Interviewer: The target is a Rieske 2Fe-2S domain-containing protein from Halomonas sp. MCCC 1A13316, possibly just one domain: MAQAWQQYRSAPAPGTRLVKQEELTPGEAHSLTLKSEKGTFPLLLIRLDDALFGYVNACPHQFLPLDQRGSRVLSRDGEQLRCSNHDASFSTRTGEGLGGLGIGCELDRVPVSIDDEGWIIVSELT

The starting design is a 68-residue minibinder: QRLSREEFERLFERVREFFARIEEIILRLRDRHGGGDSETFDRIFAFFNRFRRRVLIRLYNLWNSYQQ

Modelled complex:
Amino acid sequence: MAQAWQQYRSAPAPGTRLVKQEELTPGEAHSLTLKSEKGTFPLLLIRLDDALFGYVNACPHQFLPLDQRGSRVLSRDGEQLRCSNHDASFSTRTGEGLGGLGIGCELDRVPVSIDDEGWIIVSELT
Amino acid sequence: QRLSREEFERLFERVREFFARIEEIILRLRDRHGGGDSETFDRIFAFFNRFRRRVLIRLYNLWNSYQQ
């Protein structure tokens, strides 16, 4: 089956450069609205000391940005993302729902990596 | 004849509210049965979550086309 992030008509192609890695503050979530001739694509990037994660910035319940009502969506230890609109939490590392209304749900992961020039990119599919 | 951006956003909100009500019913049924047959319930809830995601993504794609 195609991954959920690929069902967005506006999804960026694999290899697309998003932002430079130094624009991400470790321990904070960075929201980014990608714009193209196909429309907008809501992206959330999280950089921890040891890892980088990307998700479609839309809560599975109402399809609203996780940070719509406030920017503090990442727990102090970096391991959970909270929806600012609902009592729902998700694993930063997997997108799987961990608590509240997140149980039984998941965020739509966007595969990301860093290229040899320091850009965060949409990863190639394998 | 196409909807205005504001009319489409209201439609999107109504669809979100509809799914929220269905989810509430599903979770109440789980709670009433005390988590009995959790495997069957998990399959039903997983199906609902996938269906909801699919519909909401399609609405988002349609909304993006109104930005053209």

Where do they meet?

Designer: Binder helix 2 reaches target residues around Tyr8, Thr40, His61 and Gly104, mostly in loops, while helix 1 meets the target's Gln62 and Phe63. All structures and outcomes here come from comparing computed predictions, not measurements.

Interviewer: Which way, if any, would the binder substitutions R54Q/L56E move binding?

Designer: Downward, by prediction. Binder Leu56 rests against target Phe63, whereas binder Arg54 only grazes target Gln7. A charge beside that aromatic ring may be costly, but the variant has no reliable placement.

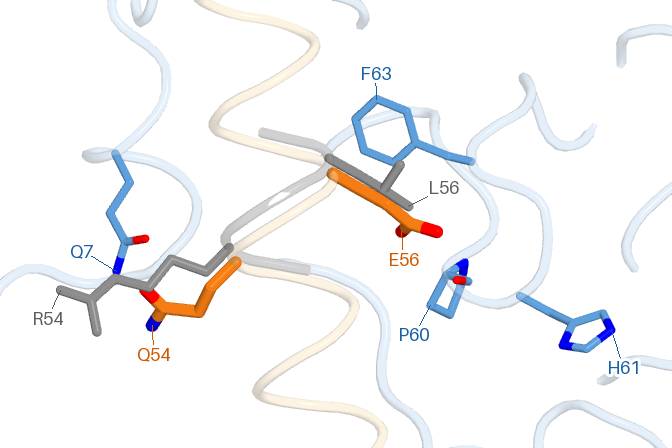
R54Q/L56E beside target Gln7 and Phe63, with old side chains gray, new ones orange and target residues blue. Throughout, dashed lines are the polar contacts of just the one model drawn; the text counts only contacts that most of the models share.

Interviewer: Is the L27V/I57T candidate better, worse or tied?

Designer: Worse, as modelled. Binder Ile57 touches target Gln7 and Tyr8; the smaller, polar threonine keeps only Tyr8. Position 27 makes no stable contact either way.

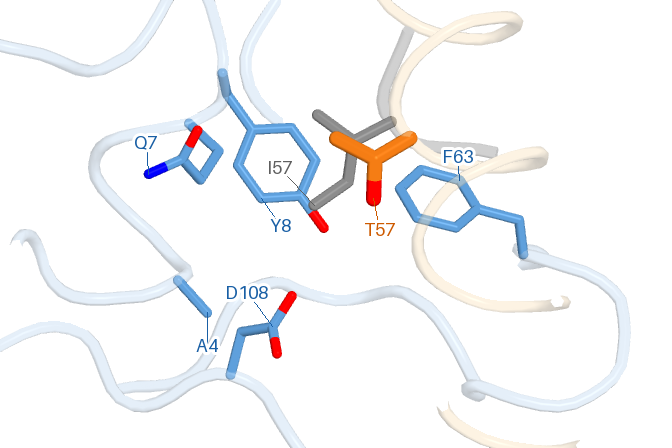
I57T near target Gln7 and Tyr8.

Interviewer: F12R/N64H would impair recognition of the target. True?

Designer: True, impairment is predicted. Position 12 loses target Phe63. At 64, histidine keeps a hydrogen bond to target Thr40 but drops asparagine's bonds to that residue's backbone and to Ser10.

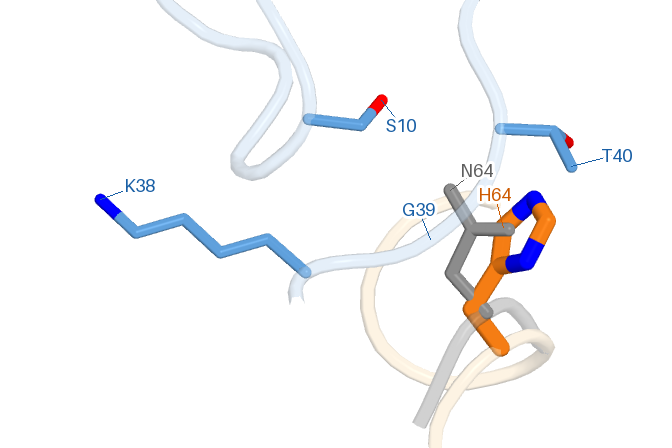
N64H near target Ser10 and Thr40.

Interviewer: How would R16M/N49Y/Y60I affect the bound state?

Designer: It is predicted to be greatly destabilised, with no dependable pose. The original residues hydrogen-bond to the target backbone at Gln62, Gly104 and Thr40, respectively. Methionine and isoleucine lack those donor groups, a plausible contributor.

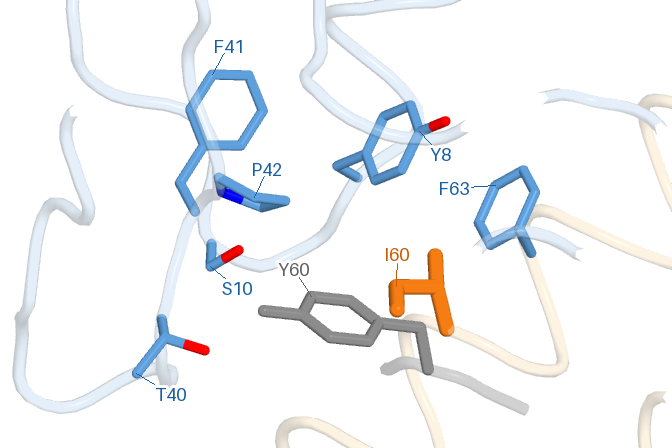
Y60I near target Tyr8, Thr40 and Pro42.

Interviewer: Is D37Y/E39A/N49F a downgrade from the running best?

Designer: No, a predicted upgrade, and all three carry forward. Binder Phe49 trades a bond to target Gly104 for packing against Pro60, Cys105 and Glu106. In the binder's loop, Tyr37 reaches target Ile103, while position 39 stays off the interface. Aromatic packing may help, though no substitution is isolated.

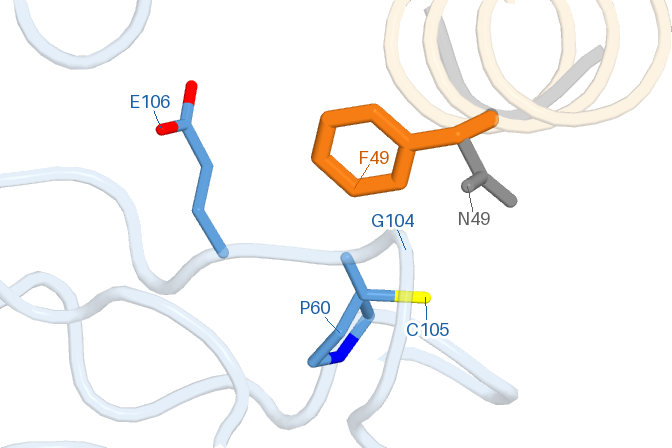
N49F near target Pro60, Cys105 and Glu106.

Interviewer: In what direction would R52H/N64D move binding?

Designer: Sharply downward, in the prediction. At 52, the backbone hydrogen bond shifts from target Pro60 to His61. Binder Asp64 holds target Thr40 but loses Ser10, so a neutral amide may fit better.

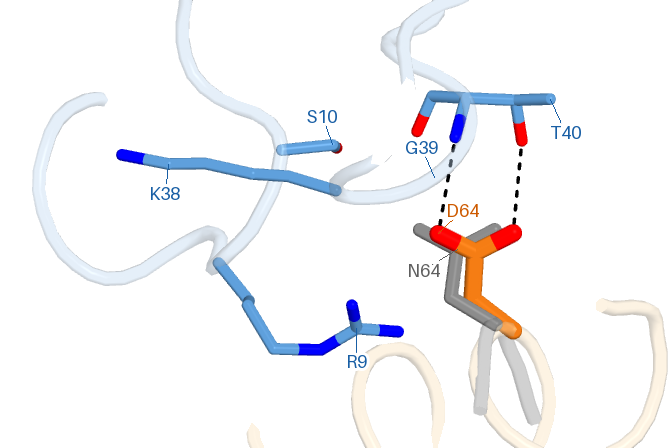
N64D near target Ser10 and Thr40.

Interviewer: Tag F45L/R52H/L56M: better, worse or tie.

Designer: Worse, computationally. Shrinking position 45 loses target Gly104, and binder His52 leaves target Pro60 and His61 for Phe63. Methionine at 56 touches that same ring, as leucine does.

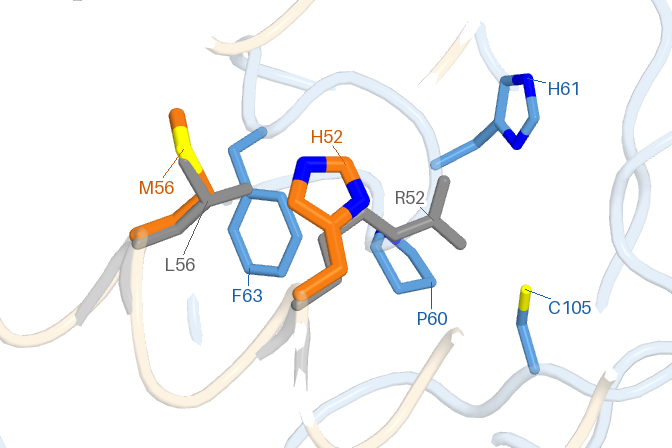
R52H/L56M near target Pro60, His61 and Phe63.

Interviewer: A46R/R52H would impair recognition. True?

Designer: True, and the expected damage is large. Binder His52 retains target His61 but loses the bond to Pro60, perhaps for lack of reach. Position 46, previously out of contact, merely brushes target Gly104.

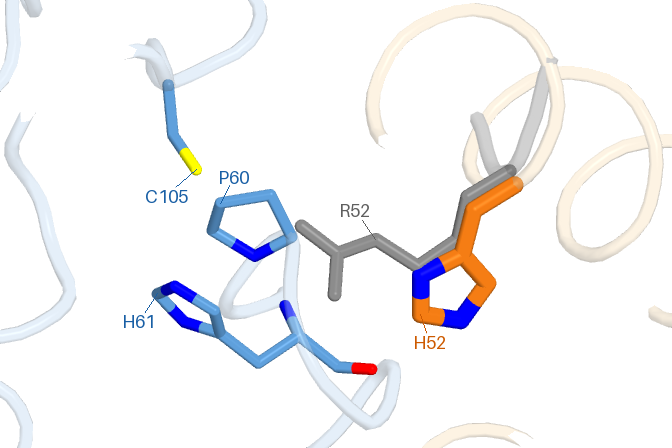
R52H near target Pro60 and His61.

Interviewer: What does Y37W/Y60Q/N61M do to the bound state?

Designer: It strongly destabilises the modelled complex, leaving its arrangement uncertain. Beforehand, binder Tyr37 touches target Ile103, binder Tyr60 lies against target Tyr8, Thr40 and Pro42, and binder Asn61 bonds to the target backbone at Gln7 and Arg9. Removing the ring at 60 and amide at 61 plausibly disrupts that patch.

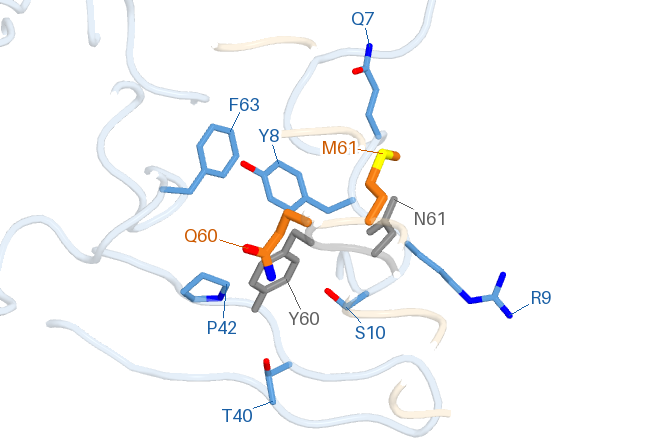
Y60Q/N61M near target Gln7, Tyr8, Arg9 and Thr40.

Interviewer: Should F48N/R52H count as a downgrade?

Designer: Yes, a steep predicted one, without a trustworthy pose. It removes the arginine bonded to target Pro60. Binder Phe48 has no lasting target contact, but might support the binder's fold.

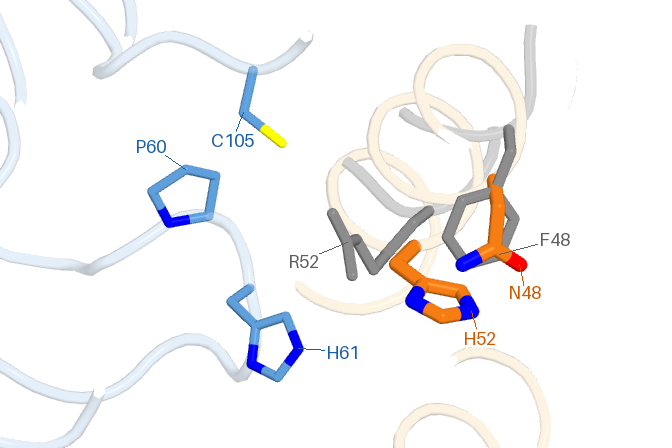
F48N/R52H with target Pro60 and His61.

Interviewer: Where would A20S/A46R move binding?

Designer: Predicted binding stays about level. Serine at 20 turns a glancing contact with target Gln62 into a hydrogen bond. Binder Arg46 skims target Gly104, and binder Tyr37 loses target Ile103. The running best stands.

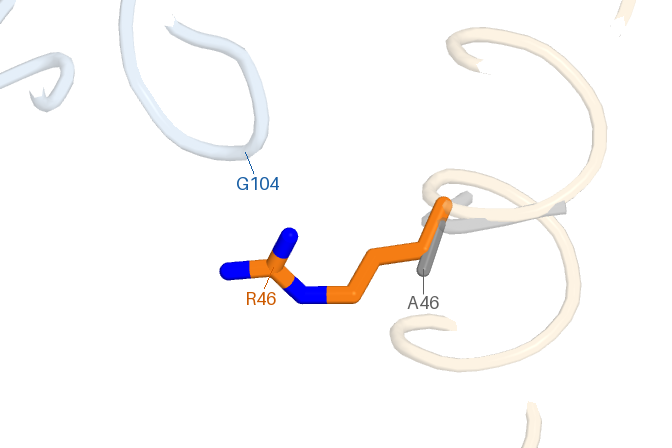
A46R near target Gly104.

Interviewer: Better, worse or tie for R16V/F45H/N64A?

Designer: Worse, by prediction. Position 16 loses its hydrogen bond to target Gln62, and 64 those to target Ser10 and Thr40. Position 45 swaps packing against target Gly104 for a backbone bond to Ile103, apparently too little compensation.

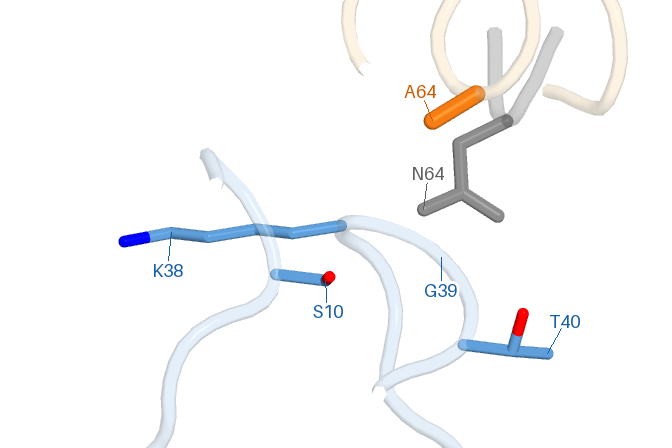
N64A near target Ser10, Gly39 and Thr40.

Interviewer: E23Y/N64Y/Q68R would impair recognition. True?

Designer: True, severely in the model, with no credible placement. Binder Glu23 and Gln68 hardly touch the target beforehand. Tyrosine may be too bulky for the niche at 64, beside target Ser10 and Thr40, but blame remains uncertain.

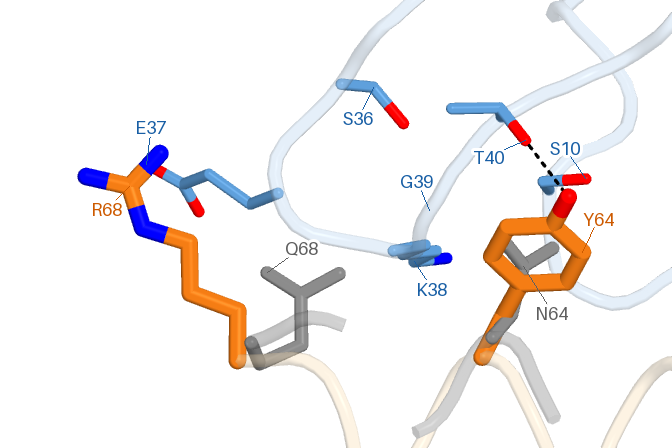
N64Y/Q68R near target Ser10, Glu37 and Thr40.

Interviewer: How would you characterise the bound state with E23H/L56M?

Designer: Stabilised, as computed, and both substitutions join the running best. Where glutamate only grazes target His61 and Leu101, histidine packs against both and bonds to Leu101's backbone. Position 56 keeps target Phe63. The contacts point toward histidine, without separating the two effects.

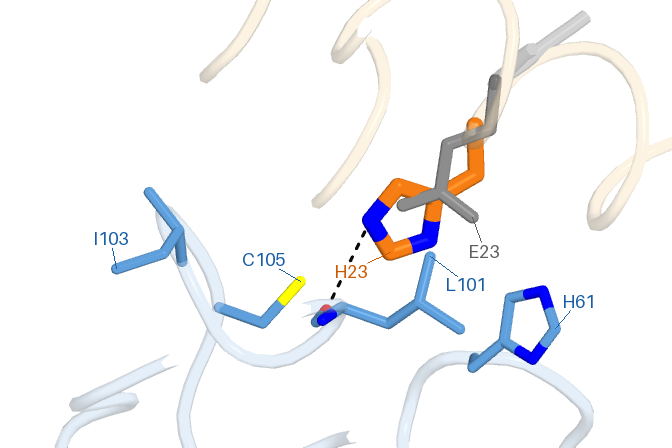
E23H near target His61 and Leu101.

Interviewer: Is A20S/R52H a downgrade from there?

Designer: No, a predicted upgrade, and both are kept. Serine preserves alanine's packing and adds a hydrogen bond to target Gln62. Histidine exchanges backbone bonds to target Pro60 and His61 for packing against Phe63. Earlier R52H candidates lose, one even with that Phe63 contact, so its value probably depends on the surrounding substitutions.

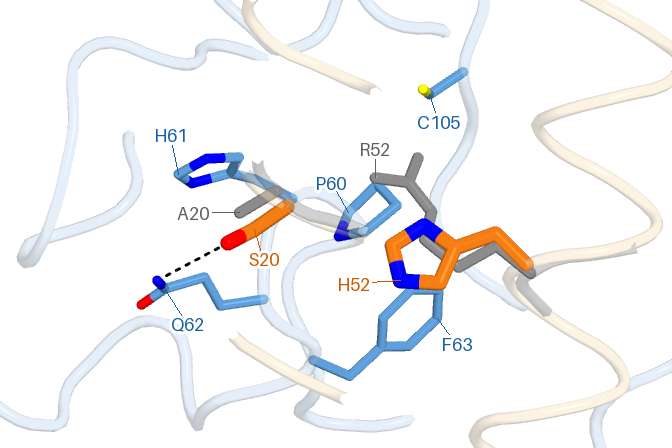
A20S/R52H near target His61, Gln62 and Phe63.

Interviewer: Which way would E24T/F49M/M56N move binding?

Designer: Far downward, as modelled. Position 24 loses its hydrogen bond to target His61, and 49 keeps target Cys105 but loses Pro60 and Glu106. Asparagine at 56 still meets target Phe63, though a polar amide probably suits that ring less.

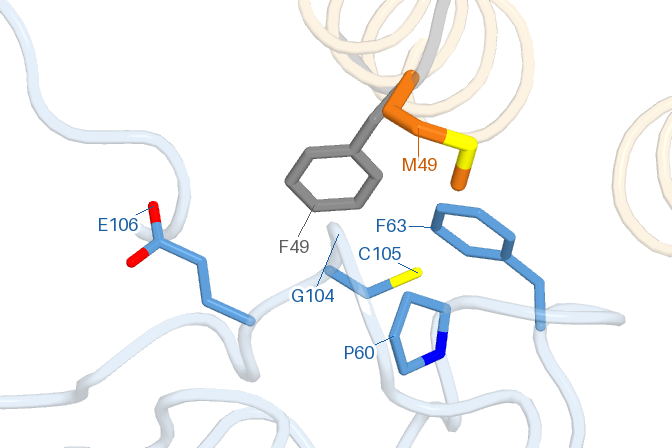
F49M near target Pro60, Cys105 and Glu106.

Interviewer: How would you tag H23W/I57M?

Designer: Much worse, by prediction. Binder Trp23 gains target Cys105 but loses Leu101, and binder Glu24 parts from target His61, perhaps through crowding. Position 57 keeps target Gln7 and Tyr8 but loses Ala4.

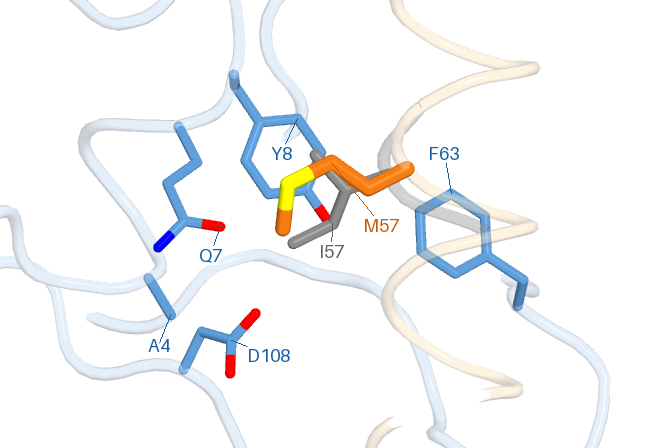
I57M near target Ala4, Gln7 and Tyr8.

Interviewer: I57W/N64Q would impair recognition. True?

Designer: True, heavy impairment is predicted. Tryptophan keeps isoleucine's partners, adds target Phe63 and bonds to Tyr8 and Asp108. The longer glutamine holds target Thr40 but misses Ser10, and binder His52 loses target Phe63. These mixed changes don't readily explain so large a drop.

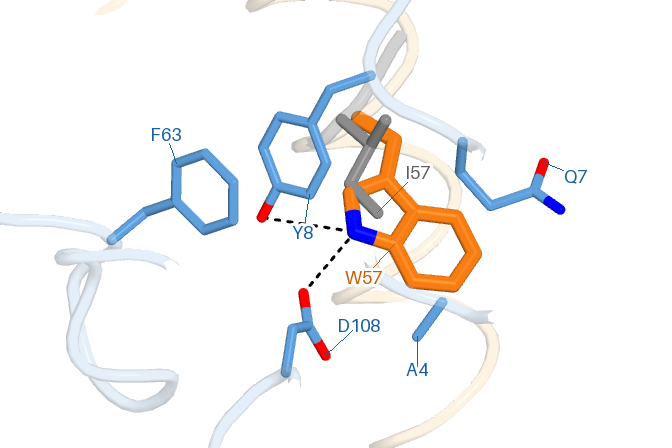
I57W near target Tyr8, Phe63 and Asp108.

Interviewer: Which candidate is best overall?

Designer: The one carrying A20S/E23H/D37Y/E39A/N49F/R52H/L56M, predicted to be far better than the start, with a confidently modelled interface: QRLSREEFERLFERVREFFSRIHEIILRLRDRHGGGYSATFDRIFAFFFRFHRRVMIRLYNLWNSYQQ

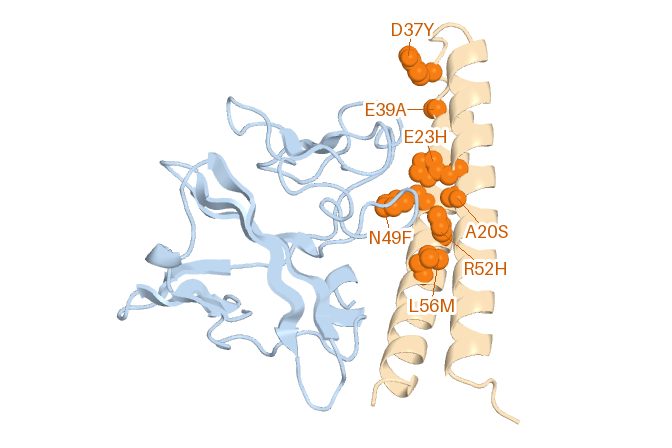
The final complex, target pale blue and binder pale orange, with side chains that differ from the start as orange spheres.

Interviewer: What does this target want from a binder?

Designer: On binder helix 2, the predictions favor Ile57 and Tyr60 against target Tyr8, with that tyrosine and the short amides of binder Asn61 and Asn64 hydrogen-bonding to the target backbone. They favor aromatic rings at 45 and 49 beside target Cys105, and a hydrophobic residue at 56 against target Phe63. Binder Arg53 forms salt bridges with target Glu106 and Asp108, though no candidate varies it.

On helix 1, they favor hydrogen-bonding side chains, binder Arg16, Ser20, His23 and Glu24, facing target His61, Gln62 and Leu101. Histidine at 52 comes out ahead only alongside binder Ser20, His23 and Met56.

With the caution that substitutions always come in groups, the predictions argue against replacing binder Ile57, Tyr60 or Asn64, putting polar residues at 56, or using larger rings at 23.